The target is thioredoxin from Mycoplasmopsis pulmonis, a member of a family of small proteins that carry out thiol-disulfide exchange.

Target sequence: METLLWKDAREKIKKGVNFVEFAAPWCPDCVMMKPVIEQVEQEIKNLNLPVNFYHVNADESGMFRKADAEVAVLRIPTHYIVKDGKQVFIGYEYFPKHILVEKIKELFK

Starting minibinder, 87 residues: MNPDEGEIELYKFMKRVMRRYERRLSASDMEEITRDVLEMFEELDGRDERRYEREFRELVRRFPRLRPMIEEFRRELERIIREMRAA

Predicted starting complex, target first:
Amino acid sequence: METLLWKDAREKIKKGVNFVEFAAPWCPDCVMMKPVIEQVEQEIKNLNLPVNFYHVNADESGMFRKADAEVAVLRIPTHYIVKDGKQVFIGYEYFPKHILVEKIKELFK
Amino acid sequence: MNPDEGEIELYKFMKRVMRRYERRLSASDMEEITRDVLEMFEELDGRDERRYEREFRELVRRFPRLRPMIEEFRRELERIIREMRAA
Repeated sequence: METLLWKDAREKIKKGVNFVEFAAPWCPDCVMMKPVIEQVEQEIKNLNLPVNFYHVNADESGMFRKADAEVAVLRIPTHYIVKDGKQVFIGYEYFPKHILVEKIKELFK
Repeated sequence: MNPDEGEIELYKFMKRVMRRYERRLSASDMEEITRDVLEMFEELDGRDERRYEREFRELVRRFPRLRPMIEEFRRELERIIREMRAA
């Protein structure tokens, strides 16, 4: 999973299907969720689905807890799924691997 | 209890217990132990008991000073699996 500055990620997610994890190193939930996201990435890769996975530091993004930001990073970790620049899913805190995988798979049926 | 509910319950338990051990846990330890315990959960849910036992032994070998914490996770993991199978 590639780590990007938000300014770079926001350009890359304009095309295709993208999964963006907003997190911070001071956040225990983010630390514990990291292996789940890695498993999601590997499972999507094993299915040969063309999905990019990005990690963005929530503090660096300038969007954490900002009511008028372009992405609602209200809590962390934030799981943000985008298709061709359009938000298709946003979720917060813990999600089981299977749920995240299914949400991604729905975009390719 | 379905497997997704079981995974959530295990995660919440791990989070609560890790807070009690926070002075002995680095972020790297938390990440690694979380990964391995979630793998153990999948292996036991899938009835791969050999792999489950091997993963437990390896986890304790890498973190011997955290064995009490890891044993708490194992006990709760097994309780959750029993509840999933009883449903």

The site spans two stretches of the target. One runs from Pro25 to Gln39 and is mostly helical, with nonpolar Pro28, Val31, Met32 and Pro35 set among charged Asp29, Lys34 and Glu38. The other runs from a loop bearing Tyr94 and Pro96 into a helix bearing Lys97, His98 and Ile99. The binder meets this surface with its first two helices.

Every structure and outcome here is computed, and none has been confirmed by experiment. Each round alters the parent sequence, meaning the best design so far, and is judged against it.

## Round 1: Position 8

Changing isoleucine 8 to tyrosine, in the binder's first helix, leaves predicted affinity about the same. Ile8 lies against the target's Tyr94 and Pro96, whereas the larger ring touches only Tyr94. The binder's Asp4 and Ala27 also lose contact with target Ile99 and Val31, respectively. The contacts do not explain why these losses cost so little. The parent sequence stays as it is.

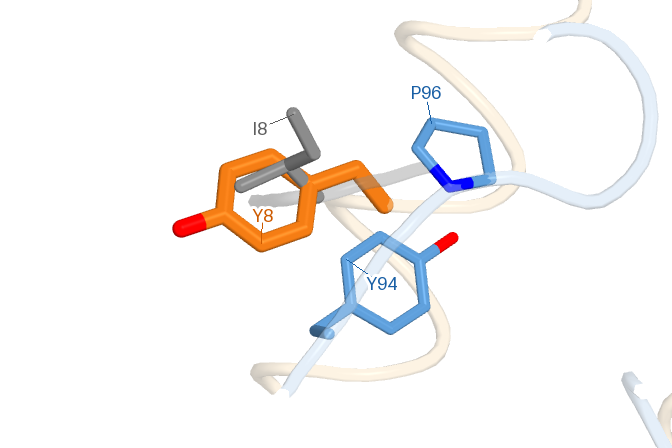
Isoleucine 8 to tyrosine beside target Tyr94 and Pro96, with the old side chain gray, the new one orange and target residues blue. Here and below, any dashes link polar atoms that lie close in one sampled model; only those that persist from model to model count as bonds in the text.

## Round 2: Position 27

Alanine 27 goes to serine in the second helix, and predicted affinity increases. Both side chains touch the target's Val31, and the added hydroxyl shows no new hydrogen bond to the target, so the contacts leave the gain unexplained. Ser27 joins the parent sequence.

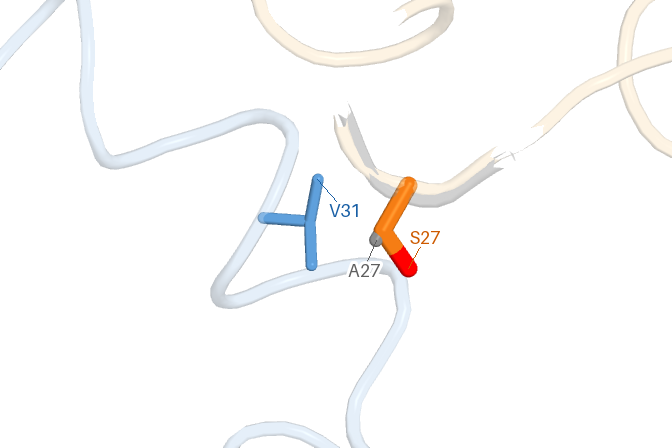
Alanine 27 to serine, with target Val31.

## Round 3: Position 8

With isoleucine 8 changed to lysine, predicted affinity decreases. Lys8 keeps the contact with target Tyr94 but loses Pro96, and the binder's Tyr11 loses its hydrogen bond to target Asp29. Tyr8 also gives up Pro96 with no clear penalty, so that loss alone is an unlikely explanation. Ile8 stays.

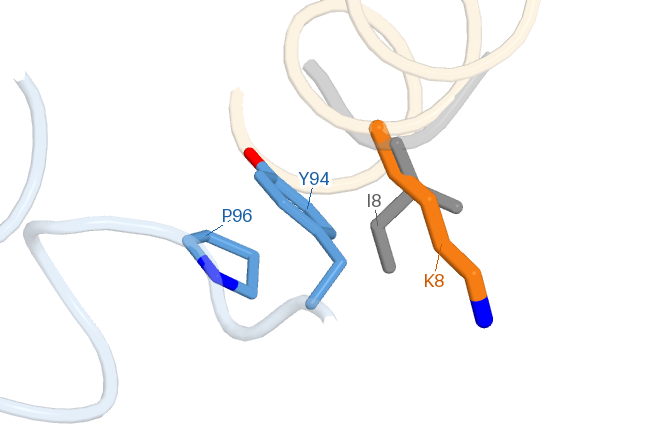
Isoleucine 8 to lysine, near target Tyr94 and Pro96.

## Round 4: Positions 8 and 18

Two first-helix substitutions come together, isoleucine 8 to valine and methionine 18 to glutamate. Predicted affinity decreases sharply. The variant cannot be placed reliably on the target, so its contacts are unknown. In the parent sequence, Met18 rests against target Met32, and a carboxylate would plausibly suit that nonpolar neighbor poorly, though the shorter Val8 may contribute too. Neither is kept.

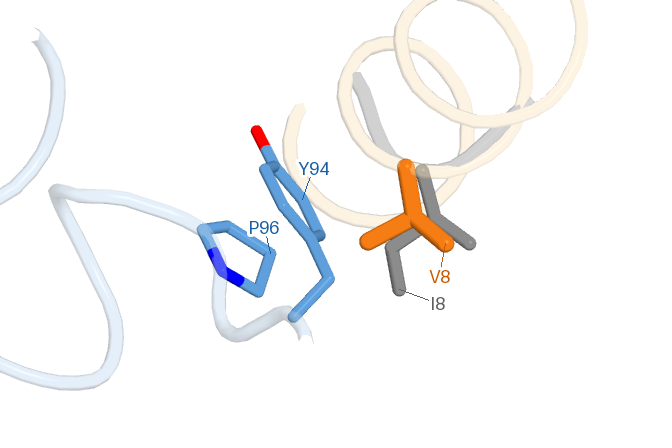
Isoleucine 8 to valine, with the variant laid onto the earlier design's pose beside target Tyr94 and Pro96.

## Round 5: Positions 35 and 38

In the second helix, arginine 35 to glutamate and leucine 38 to arginine bring a large decrease in predicted affinity. Binder position 35 still touches target Pro35, but its salt bridge with target Glu38 becomes a probably repulsive pairing of negative charges.

The binder's Leu38 only grazes target Val36 and Tyr94, while Arg38 settles against Val36 and forms hydrogen bonds to Gln39 and Tyr94. Meanwhile, binder Met30 loses contact with target Met32. New hydrogen bonds evidently do not guarantee a net gain, and the pair is dropped.

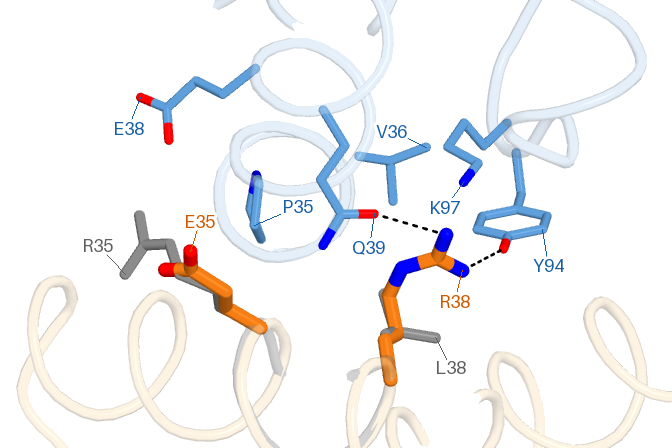
Leucine 38 to arginine and arginine 35 to glutamate, with target Pro35, Val36, Glu38, Gln39, Tyr94 and Lys97.

## Round 6: Position 4

When aspartate 4, early in the first helix, changes to tyrosine, predicted affinity decreases. Asp4 touches the target's Pro96 and Ile99 and forms a hydrogen bond to His98. Tyrosine lies against His98 and Ile99 but gives up both the bond and Pro96, suggesting that a short polar group fits better. Asp4 remains.

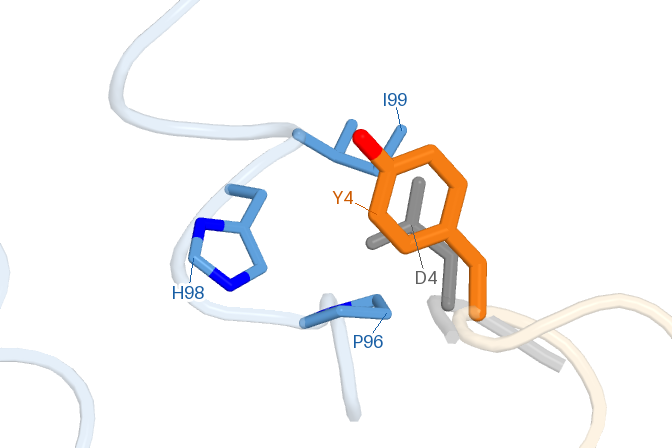
Aspartate 4 to tyrosine, beside target Pro96, His98 and Ile99.

## Round 7: Positions 11 and 63

Tyrosine 11 to phenylalanine, in the first helix, is paired with phenylalanine 63 to histidine, in a loop. Predicted affinity increases. Removing the hydroxyl at position 11 ends the hydrogen bond to target Asp29, while the ring stays against target Met32 and Tyr94. Position 63 has no consistent contact with the target in either form. A less polar residue may suit position 11, but the two effects cannot be separated. Both substitutions are carried forward.

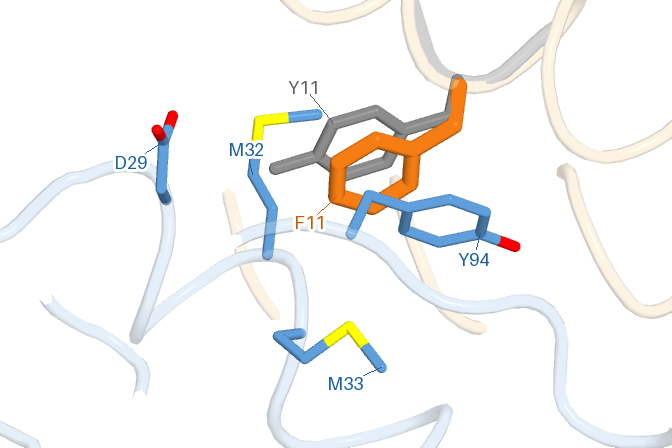
Tyrosine 11 to phenylalanine, with target Asp29, Met32, Met33 and Tyr94.

## Round 8: Position 11

Changing phenylalanine 11 to methionine increases predicted affinity. Met11 keeps the contacts with target Met32 and Tyr94, and the binder's Glu31 now also touches target Pro35. A flexible nonpolar chain may adapt to this space better than a rigid ring. Met11 enters the parent sequence.

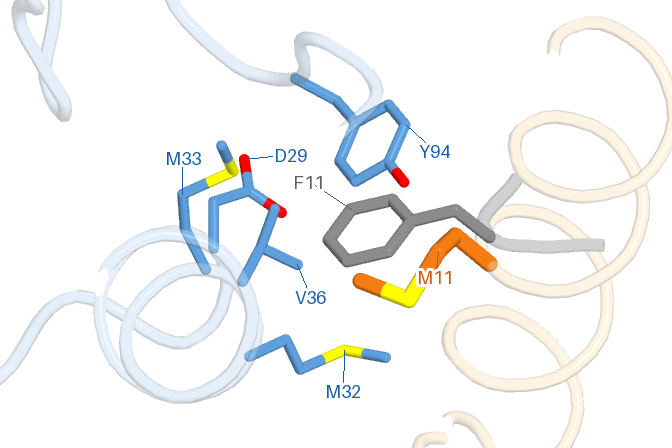
Phenylalanine 11 to methionine, among target Asp29, Met32, Met33, Val36 and Tyr94.

## Round 9: Positions 11 and 30

This round combines methionine 11 to serine with methionine 30 to valine, in the second helix, and predicted affinity decreases steeply. Ser11 retains target Tyr94 but loses Met32, and Val30 touches target Val31 in place of Pro28 and Met32. Binder Met18 also loses Met32, and Glu31 loses target Pro35. The shorter side chains probably leave Met32 poorly covered, although the share of each is unknown. Both methionines stay.

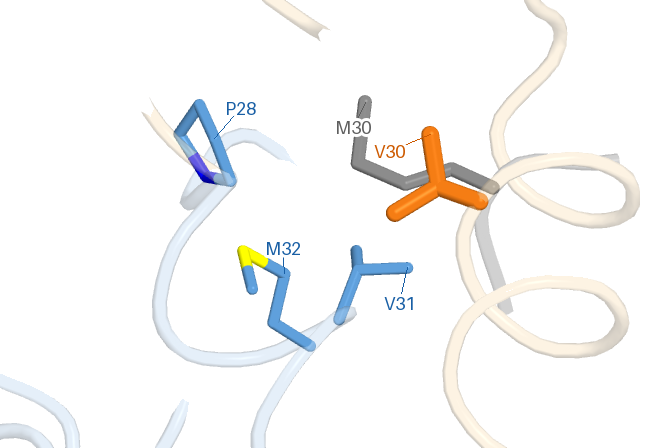
Methionine 30 to valine, with target Pro28, Val31 and Met32.

## Round 10: Position 11

Returning methionine 11 to tyrosine decreases predicted affinity. The hydrogen bond to target Asp29 reappears, and the contacts with Met32 and Tyr94 persist. Polar groups must shed water to pair at an interface, so this bond may be worth too little to make up for methionine's fit. Met11 is retained.

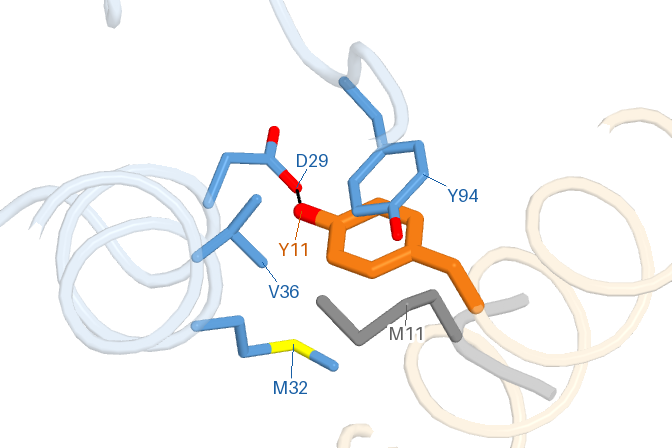
Methionine 11 to tyrosine, near target Asp29, Met32, Val36 and Tyr94.

## Round 11: Positions 4 and 31

Aspartate 4 to glycine comes with glutamate 31 to leucine, in the second helix. The decrease in predicted affinity is large, and no dependable arrangement of the complex emerges. In the parent sequence, Asp4 forms a hydrogen bond to target His98 and Glu31 a salt bridge with target Lys34. Neither replacement can supply those side-chain interactions, and glycine also tends to loosen helices, so several causes are possible. Both are discarded.

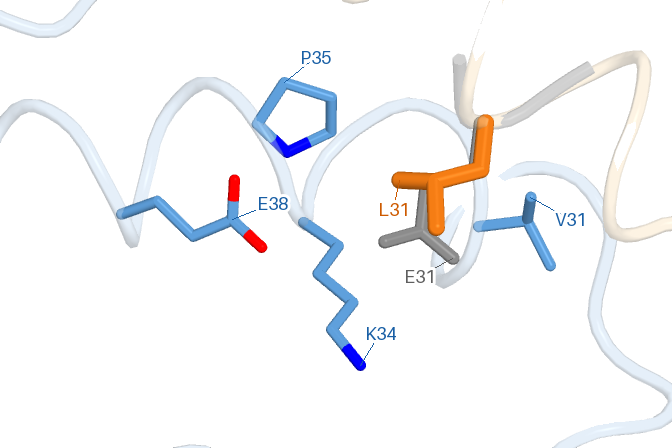
Glutamate 31 to leucine, with target Val31, Lys34, Pro35 and Glu38.

## Round 12: Positions 27 and 34

With serine 27 to alanine and threonine 34 to serine, both in the second helix, predicted affinity decreases greatly. Position 27 has only marginal contact with the target either way. Thr34 sits against target Met32 and Pro35, whereas serine, lacking its methyl group, hardly reaches them. Lost packing is a plausible cause, but the pair also undoes the favorable substitution of round 2. The parent sequence is unchanged.

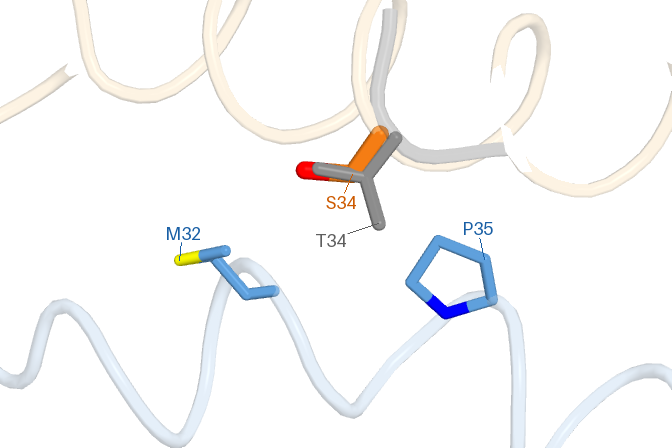
Threonine 34 to serine, beside target Met32 and Pro35.

## Round 13: Position 4

Aspartate 4 to tyrosine is tried again, now alongside Met11 and His63, and predicted affinity decreases sharply. As before, Tyr4 touches target His98 and Ile99 but lacks the hydrogen bond and the Pro96 contact. The penalty is larger than in round 6, suggesting that its size depends on the surrounding sequence. Asp4 is kept.

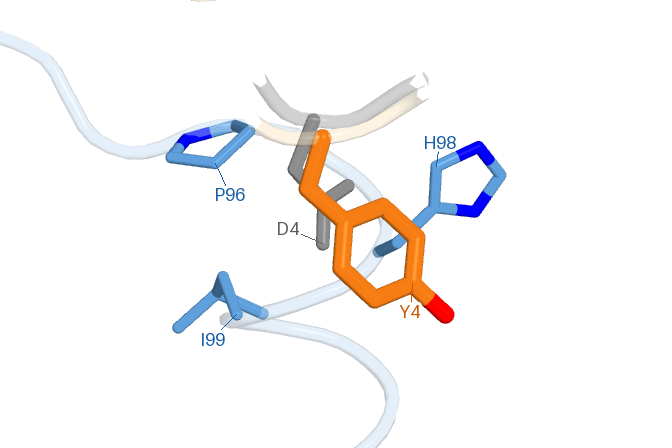
Aspartate 4 to tyrosine, with target Pro96, His98 and Ile99.

## Round 14: Position 31

Shortening glutamate 31 to aspartate produces a large decrease in predicted affinity. The salt bridge with target Lys34 survives, as does the nearness to negatively charged Glu38, but the contact with Pro35 goes. Since the charge is the same, glutamate's extra methylene probably matters for packing, and aspartate is also less favorable in helices. Glu31 stays.

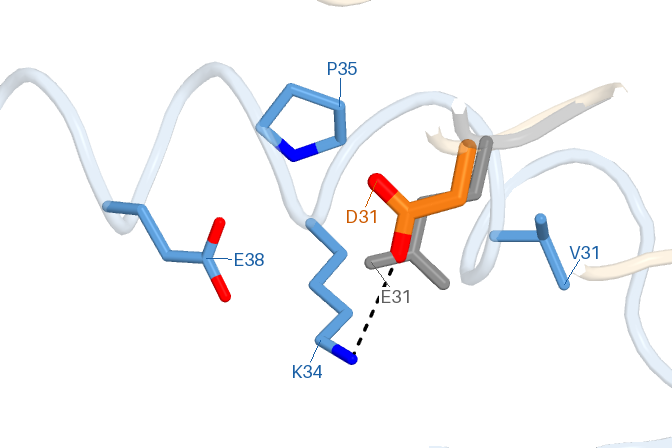
Glutamate 31 to aspartate, near target Val31, Lys34, Pro35 and Glu38.

## Round 15: Position 30

Methionine 30 goes to lysine, and predicted affinity decreases. Lys30 still touches target Met32 but trades Pro28 for Val31. Its hydrocarbon chain can partly imitate methionine, but its charged tip probably fits poorly among these nonpolar residues. Met30 remains.

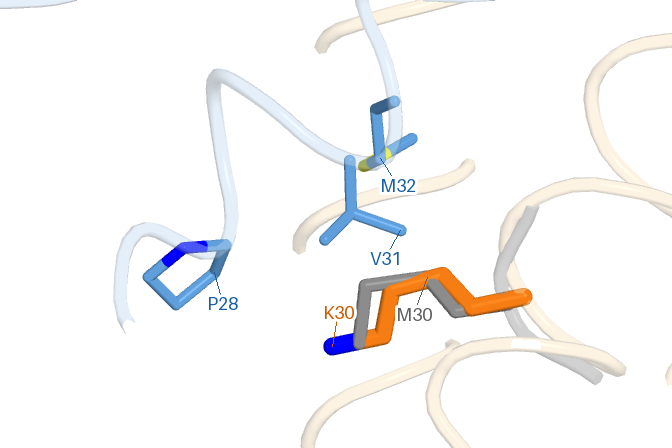
Methionine 30 to lysine, beside target Pro28, Val31 and Met32.

## Round 16: Positions 4 and 30

Together, aspartate 4 to asparagine and methionine 30 to tryptophan decrease predicted affinity by a wide margin. Asn4 keeps target Pro96 and Ile99 but loses His98, hydrogen bond included. Trp30 touches target Pro28 and Met32, as methionine does. The missing charge, the bulky ring or both could be responsible, and neither substitution is adopted.

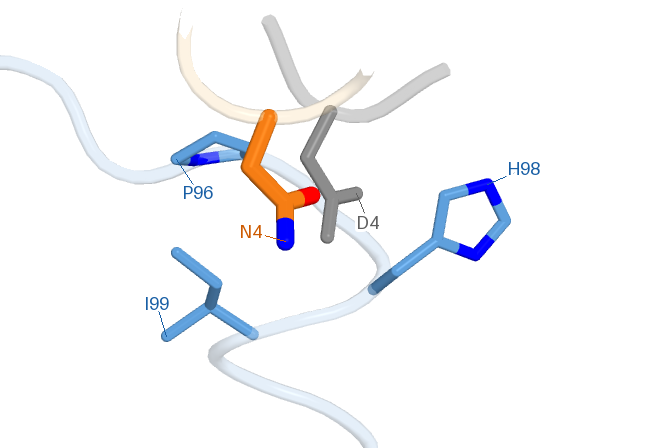
Aspartate 4 to asparagine, with target Pro96, His98 and Ile99.

## Round 17: Position 4

Lengthening aspartate 4 to glutamate decreases predicted affinity. Glu4 touches target His98 without a hydrogen bond and loses Pro96 and Ile99. Negative charge alone therefore seems insufficient, and the shorter reach of aspartate probably matters. Asp4 stays in place.

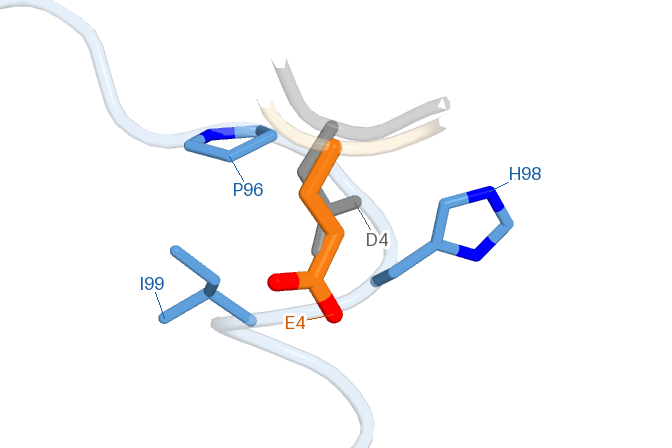
Aspartate 4 to glutamate, near target Pro96, His98 and Ile99.

## Round 18: Positions 8 and 18

Isoleucine 8 to lysine is combined with methionine 18 to phenylalanine, and predicted affinity increases. Lys8 again touches target Tyr94 without Pro96, while Phe18 takes over the contact with target Met32. Aromatic rings often interact well with methionine, and Lys8 alone is unfavorable in round 3, so Phe18 is a plausible source of the gain. However, the parent sequence has since changed, and Phe18 is never tested alone. Both substitutions are kept.

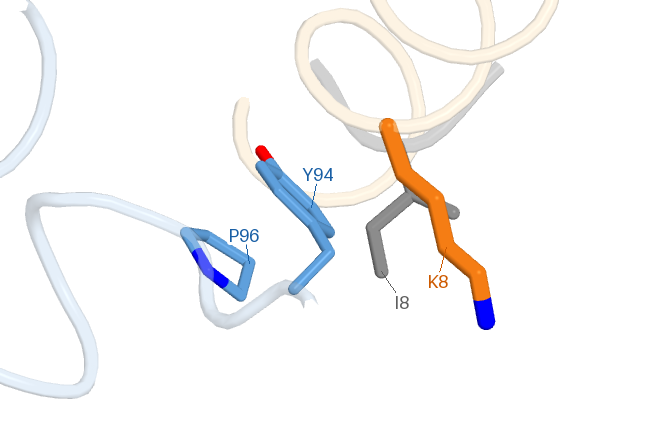
Isoleucine 8 to lysine, beside target Tyr94 and Pro96.

## What the predictions favor

The best design is that of round 18, with predicted affinity far above the starting design's and a confidently modelled interface. It differs from the start by Lys8, Met11, Phe18, Ser27 and His63.

Final sequence: MNPDEGEKELMKFMKRVFRRYERRLSSSDMEEITRDVLEMFEELDGRDERRYEREFRELVRRHPRLRPMIEEFRRELERIIREMRAA

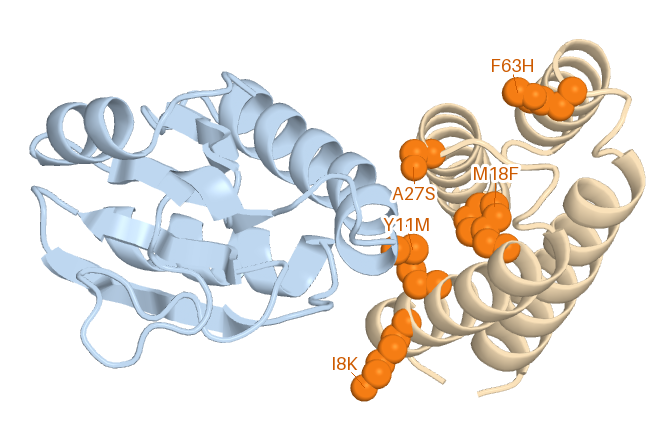
The whole final complex, with the target pale blue, the binder pale orange and the side chains that differ from the start as orange spheres.

The predictions favor nonpolar cover around the target's Met32, supplied by binder positions 11, 18, 30 and 34. At 11, which also reaches target Tyr94, methionine is preferred to phenylalanine or tyrosine. At 30, methionine is preferred to lysine. Phe18 and Thr34 complete the patch, though their support comes only from paired substitutions. Nearby, serine is favored over alanine at 27 for no evident reason. Position 8 can meet target Tyr94 with isoleucine, tyrosine or lysine, although lysine fares well only in combination.

Around this patch, the predictions favor charged side chains of particular lengths. Binder Asp4, beside target Pro96 and His98, outperforms every replacement tried, even though its hydrogen bond is absent from the final model. Binder Glu31 pairs with target Lys34 while reaching Pro35. The binder's Lys15, Arg35 and Glu42 form salt bridges with target Asp29, Glu38 and Lys97, respectively, but none is tested alone.

The modelled results argue against shrinking or charging the nonpolar side chains around target Met32, placing an acid at binder position 35 opposite target Glu38, and treating aspartate and glutamate as interchangeable at binder positions 4 and 31.